Design review of a nanobody against an RsmF C-terminal domain protein

The target is the RsmF rRNA methyltransferase first C-terminal domain-containing protein from Lactobacillaceae.

Target sequence: EQLELWQAFSQELVGTDLFASADLKLVGDYLYYSPKTWPRLANLRYLRPGLLLGVFKKKRFEPSYTLALALKPSQVKRVLAVSESEWENYVKGNVLTTVSSQKNGWYLLTCQQKGFAFGKKVNQQIKNFFPKALRFY

Starting nanobody, numbered sequentially along the chain: EVQLQASGGGLVQAGGSLRLSCAASRSISSLLIMGWYRQAPGKQRELVASITILGLIFYPDSVKGRFAISRDNAENTVYLQMNSLKPEDTAVYYCNTLDIAERVFWGQGTQVTVSS

Predicted starting complex, target first:
């Protein structure tokens, strides 16, 4: 079930019910968070349908770029800090190489202690999910 | 849903300065990234500055140290201060944004011409 995919992702990333299930909305394959009372997130002004959390692909959940910018790094269990040069490579669409021994899976990437994107760690690589429309050339 | 109006372009001599403005039709506090791009005839559009809602700023090497991007939430406007302009900076400059629903919107361009 799609809810189970979201719950698995959310549990690994933040470990708590930061996004209550009663406040979730599914529009097509897109999952949104639309509560009556917003928790403290980055200074975002939320509009309908709400904060895009991500999209369900064939048996997986892909977190959105908007979620990466909405979370404070202090709310996130799985964070990988990258250098400024690594940040620049990532926003250009490149795969990053990491020596981190942390578990595989989704991470909030930070630069200068600020979240800027999600990346998926697979062994020594961080797969690139930066939005193509925003990539540098 | 978001309309962007870029302005402030013009003709300037090399070494001069210009300040571009990108006014948004709604609060920029709902916009995750604001960016400035430029495109010269026969070339691909390239990023010249971006700023995220968290204040992370990027400049490519070609403009680093000369251009500065800033946000003014009260005016719903993002600025690009361009100093030490070179003829190579001649281009149509565009602003864009990514909103919280991951939708990208582009403004109309403003012409910047730097004479030698």
């Amino acid at each position: 079930e799609q809810l189970e995919l979201w719950q698995a992702f959310s549990q690994e990333l933040v470990g708590t019910d930061l996004f209550a299930s009663a406040d979730l909305k599914l529009v097509g394959d897109y999952l949104y968070y639309s509560p009556k009372t917003w928790p403290r997130l980055a200074n975002l002004r939320y509009l309908r349908p709400g904060l895009l959390l991500g999209v369900f692909k064939k048996k997986r959940f892909e977190p959105s770029y908007t979620l990466a910018l909405a979370l404070k790094p202090s709310q996130v269990k799985r964070v990988l800090a990258v250098s400024e040069s690594e940040w620049e490579n990532y926003v250009k669409g490149n795969v990053l190489t990491t020596v981190s021994s942390q578990k595989n899976g989704w991470y909030l990437l930070t630069c200068q202690q600020k979240g800027f994107a999600f990346g998926k760690k697979v062994n020594q690589q961080i797969k690139n999910f930066f939005p193509k429309a925003l990539r540098f050339y | 849903e978001v309309q962007l109006q870029a302005s402030g372009g013009g003709l300037v001599q090399a070494g001069g300065s210009l300040r571009l403005s990108c006014a948004a039709s709604r609060s920029i506090s709902s916009l995750l990234i604001m960016g400035w791009y430029r495109q010269a005839p026969g070339k691909q559009r390239e990023l010249v500055a971006s700023i995220t809602i968290l204040g992370l700023i990027f400049y490519p090497d070609s403009v680093k140290g000369r251009f500065a991007i800033s946000r003014d939430n009260a005016e719903n406007t993002v600025y690009l201060q361009m100093n030490s302009l070179k003829p190579e900076d001649t281009a149509v400059y565009y602003c864009n944004t990514l909103d919280i629903a991951e939708r990208v919107f582009w403004g109309q361009g403003t012409q910047v011409t730097v004479s030698s």

All structures and binding effects described here are computed predictions, not experimental measurements.

The first mutant carries S29T in CDR1 and I57L in CDR2. Binder S29 has no stable contact with the target, and I57 only grazes target W87. Predicted binding is reduced, and the starting design remains the parent sequence. The mutant cannot be placed reliably on the target, and the sparse original contacts do not explain why.

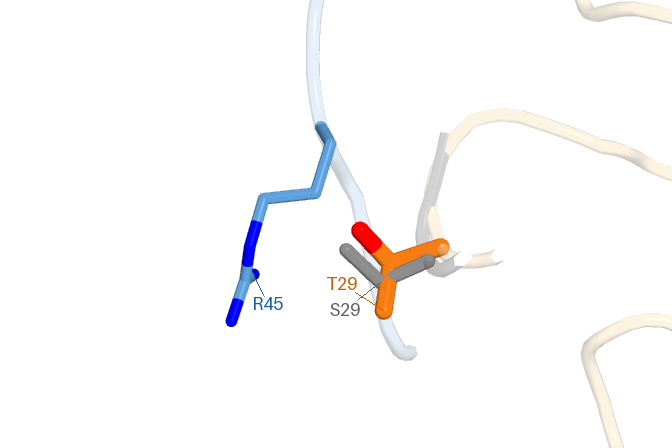
S29T is shown near target R45, with the old side chain in gray, the new one in orange and the target in blue. Throughout, dashed lines are the polar contacts of just the one model drawn; the text counts only contacts that most of the models share.

The next mutant pairs I57L with S30F, at another CDR1 serine that makes no lasting contact. It underperforms in silico, again without a dependable binding pose. Suspicion falls on the shared I57L, although neither mutant separates it from its partner.

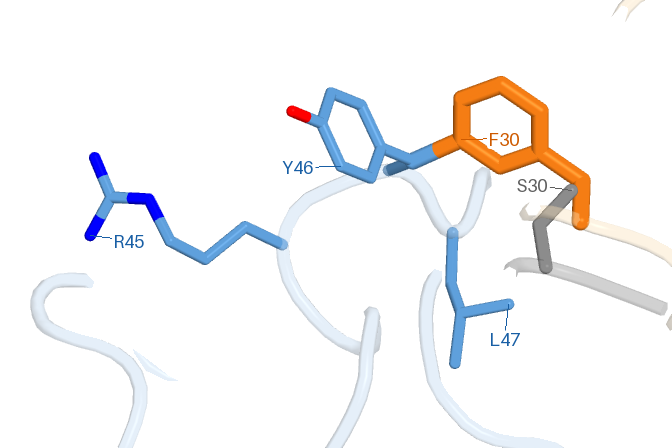
S30F is shown with target R45, Y46 and L47.

L32D replaces a CDR1 leucine lying against target T66 and L69, while S50Y enlarges a CDR2 serine that brushes target F136. The pair is predicted to weaken binding and is dropped. No pose is reliable enough to inspect, but a charge beside a target leucine or crowding by the tyrosine could be responsible.

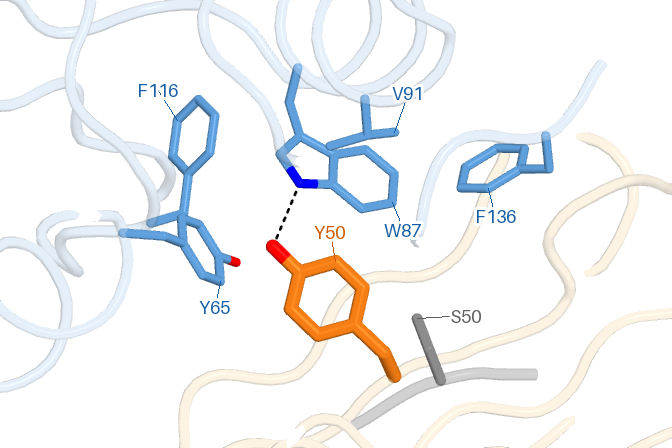
S50Y is shown among target Y65, W87, V91, F116 and F136.

S50E changes the same serine, this time alongside L98V in CDR3, where the leucine rests on target Y65 and L134. Predicted binding is reduced, so the parent sequence stands. The modelled placement is again uncertain. Valine may be too short to reach the leucine's partners, or glutamate may be poorly suited to the surroundings of target F136.

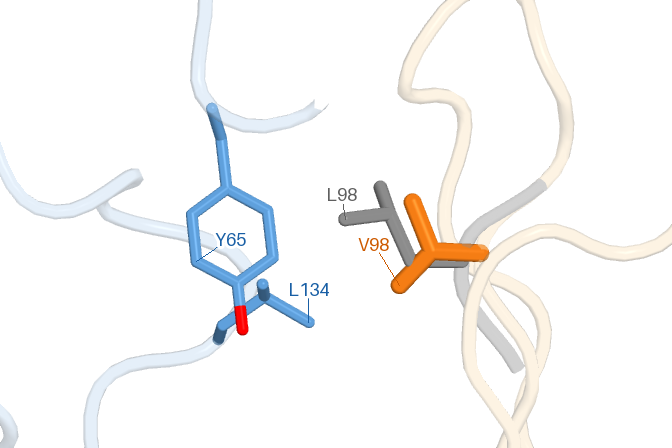
L98V is shown with target Y65 and L134.

L54N alters a CDR2 leucine that contacts target L69, and A101G trims a CDR3 alanine with no regular partner. This mutant outperforms in silico and becomes the parent sequence. Binder N54 hydrogen bonds to the backbone of target G115, and binder E102 gains a hydrogen bond to target T66. An amide plausibly suits the available target backbone better than leucine does, though glycine may also help by letting CDR3 adjust.

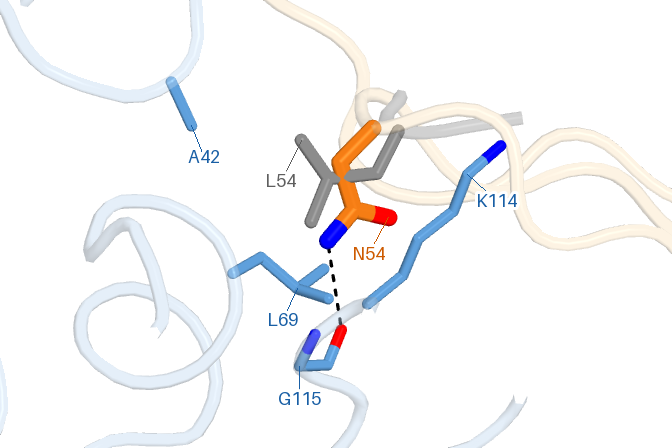
L54N is shown with target A42, L69, K114 and G115.

L32S and N54G shrink two side chains, the leucine against target T66 and L69 and the asparagine bonded to target G115. Predicted binding is essentially unchanged, and neither is kept. Binder S32 still reaches target L69, while G54 loses the bond and merely skims target K114. Elsewhere, binder I100 gains contact with target G50 and L51 and a backbone hydrogen bond with target L52. That may offset the losses, which include a salt bridge from binder K64 to target E84.

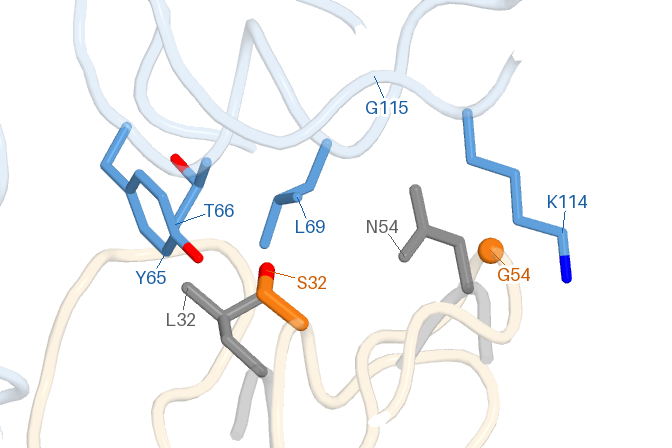
L32S and N54G are shown with target Y65, T66, L69, K114 and G115.

L98R and E102D both fall in CDR3. The leucine contacts target Y65 and L134, and the glutamate hydrogen bonds to the backbone of target Y65 and T66, as well as to the latter's side chain. The mutant performs about as well as the parent sequence in silico and is not adopted. Binder R98 keeps the leucine's partners, probably through its aliphatic stem. The shorter D102 lies against target L52 and T66 without the hydrogen bonds, a loss perhaps balanced by new contacts such as binder F58 with target V91.

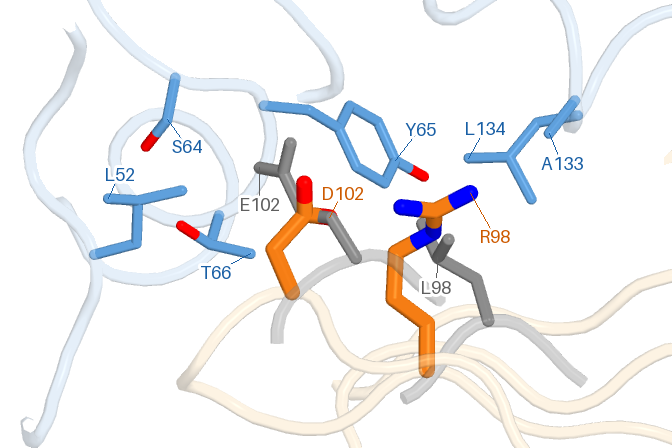
E102D and L98R are shown with target L52, S64, Y65, T66, A133 and L134.

L32H and E102I revisit the leucine beside target T66 and L69 and the glutamate bonded to target Y65 and T66. Together they are predicted to weaken binding and are set aside. Binder H32 keeps the leucine's contacts, but I102 has no stable partner, and the backbone hydrogen bond from binder I100 to target T66 disappears. Since aspartate gives up the glutamate's bonds without a net penalty, the likelier problem is that position 102 disengages altogether. A cost from histidine remains possible.

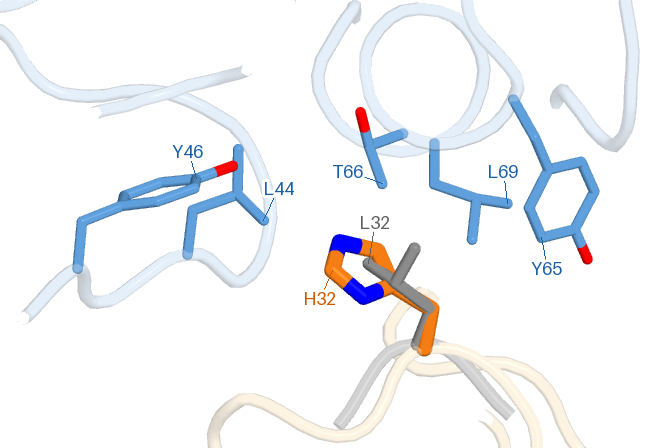
L32H is shown with target L44, Y46, Y65, T66 and L69.

F58R replaces a CDR2 ring that sits against target W87, E88 and F136. With it comes I100M, where the isoleucine touches target L44, L47 and T66 and bonds to that threonine through its backbone. Predicted binding is improved, and both substitutions are carried forward. The pose shifts, bringing binder Y37 onto target F136. Binder R58 stays against target W87 and forms a salt bridge with target E88, while binder M100 lies on target G50 and L51 and pairs its backbone with that of target L52. Arginine seems well matched to an aromatic ring beside an acid, and unbranched methionine may ease the fit of CDR3.

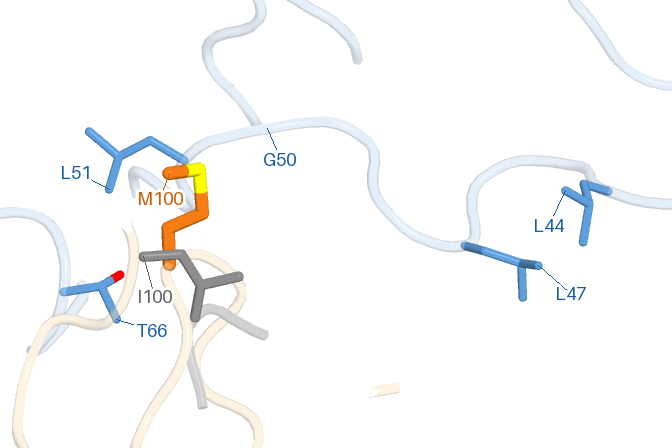
I100M is shown with target L44, L47, G50, L51 and T66.

L56K changes a CDR2 leucine nestled among target W87, Q112, K114 and F116, and L98F changes the leucine now resting on target Y65. Predicted binding is sharply reduced, and both leucines stay. Binder K56 retains target W87 and hydrogen bonds to target Q112 but loses the remaining packing, and the salt bridge from binder R58 to target E88 breaks. Binder F98 contacts target Y65 and L134, so lysine is the stronger suspect, as it brings positive charge into a partly aromatic site near target K114.

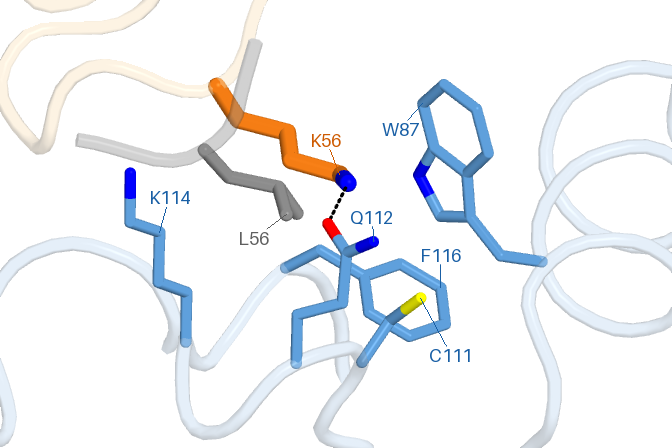
L56K is shown with target W87, C111, Q112, K114 and F116.

S30T and I33L are conservative substitutions in CDR1, where the serine has no steady partner and the isoleucine lightly touches target Y65. The pair is predicted to strengthen binding and joins the parent sequence. Binder T30 only grazes target L47, but L33 settles against target L134. Binder W106 also reaches target F136, and binder R58 meets target V91 while approaching the like charge of target K92. The benefit probably comes from broader hydrophobic contact, which leucine's different branching may allow.

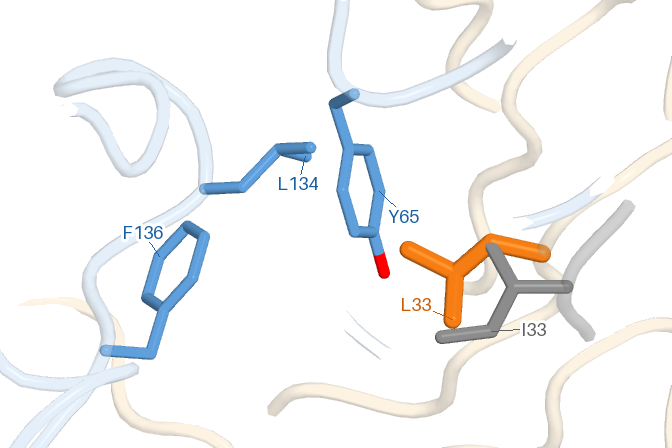
I33L is shown with target Y65, L134 and F136.

R58W replaces the arginine that contacts target W87 and V91, pairs with target E88 and now bonds to the backbone of target F136. Its partner M100V replaces the methionine lying on target W38, G50 and L51. The mutant underperforms by a wide margin in silico and is discarded. Binder W58 touches target W87, E88 and F136 but makes neither polar interaction. Binder V100 keeps the backbone bond with target L52 and contacts target L44 and L51, leaving W38 and G50. Both the lost salt bridge and the altered packing could contribute.

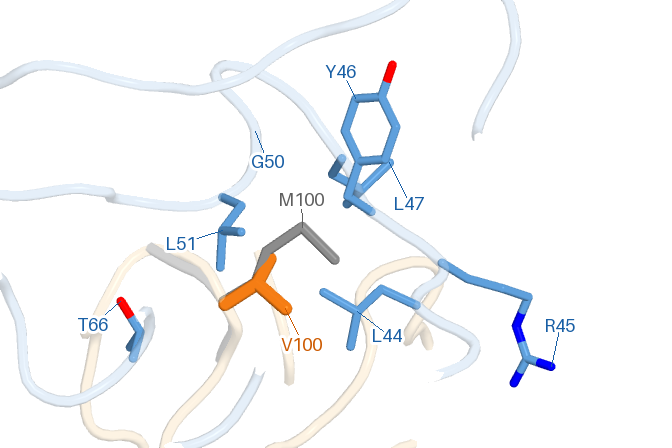
M100V is shown with target L44, L47, G50, L51 and T66.

R58S and M100Y take the same two residues in the opposite directions of size, shrinking the arginine at target E88 and enlarging the methionine at target L51. Predicted binding is again greatly reduced, leaving the parent sequence in place. Binder S58 reaches only target W87, and binder Y37 and W106 both leave target F136. Binder Y100 contacts target W38, L44, L47 and L51 and preserves the backbone pairing. This suggests that losing arginine matters most, though position 58 is never changed alone.

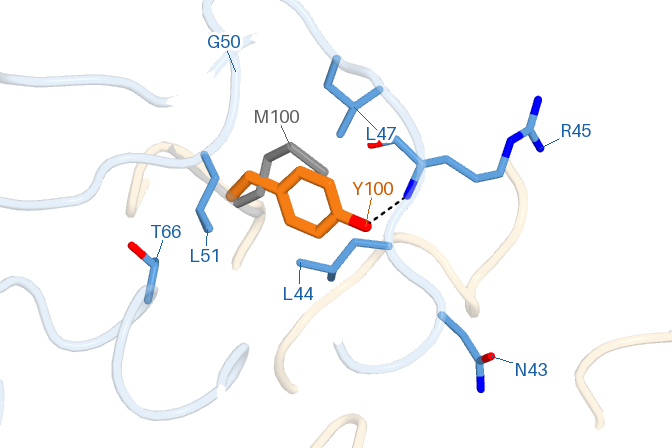
M100Y is shown with target L44, L47, G50, L51 and T66.

L32M lengthens the CDR1 side chain on target T66 and L69, and V104L extends a CDR3 valine just within reach of target L134. Predicted binding is improved, making this mutant the parent sequence. Binder M32 adds target A70 to the leucine's partners, L104 sits against target L134, and the backbone of binder M100 bonds to target T66. Both substitutions appear to supply extra nonpolar reach, and their shares cannot be separated.

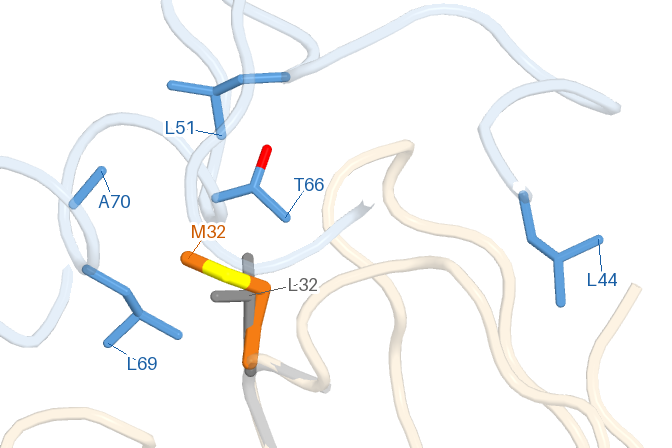
L32M is shown with target L44, L51, T66, L69 and A70.

E102M and R103S remove two charges from CDR3. The glutamate touches target L52 and T66 and bonds to the backbone of target Y65 and T66, while the arginine has only a glancing contact with target R48. Predicted binding is about unchanged, and the parent sequence is retained. Binder M102 lies against target L52, Y65, T66 and P131, and S103 has no lasting contact. Wider packing may compensate for the missing hydrogen bonds.

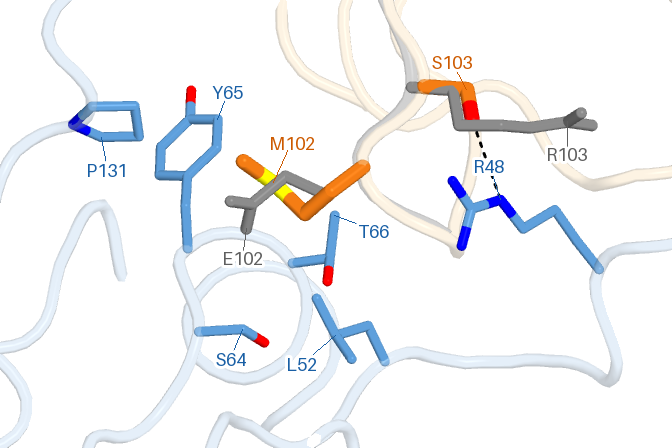
E102M and R103S are shown with target R48, L52, S64, Y65, T66 and P131.

The best design overall carries S30T, L32M, I33L, L54N, F58R, I100M, A101G and V104L. It far outperforms the starting nanobody in silico, and its interface is modelled with confidence.

Final sequence: EVQLQASGGGLVQAGGSLRLSCAASRSISTLMLMGWYRQAPGKQRELVASITINGLIRYPDSVKGRFAISRDNAENTVYLQMNSLKPEDTAVYYCNTLDMGERLFWGQGTQVTVSS

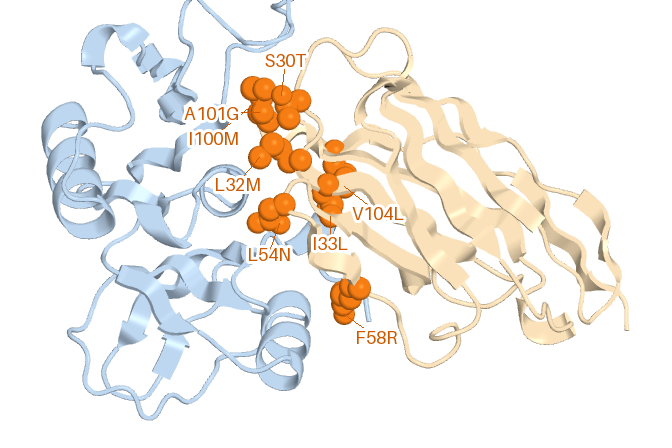
The final complex is shown with the target in pale blue, the binder in pale orange and side chains that differ from the start as orange spheres.

The predictions favor a largely hydrophobic interface with a few well-placed polar groups, although paired substitutions make each positional preference an inference. In CDR2, they favor arginine at 58 against target W87 and E88, leucine at 56 by target W87 and F116, and asparagine at 54 for the backbone of target G115. In CDR3, methionine at 100 covers target W38, G50 and L51 while its backbone pairs with target L52. Binder position 102 accepts glutamate, aspartate or methionine, each of which stays in touch with target T66.

Around these, the predictions favor methionine at binder position 32 for target T66, L69 and A70, leucines at 33, 98 and 104 around target L134, and the framework aromatics Y37 and W106 on target F136. They argue most strongly against lysine at binder position 56 and against replacing R58, since every large predicted loss coincides with losing the salt bridge to target E88. On weaker evidence, they also disfavor binder I57L, tyrosine or glutamate at 50, aspartate or histidine at 32, valine at 98 and isoleucine at 102.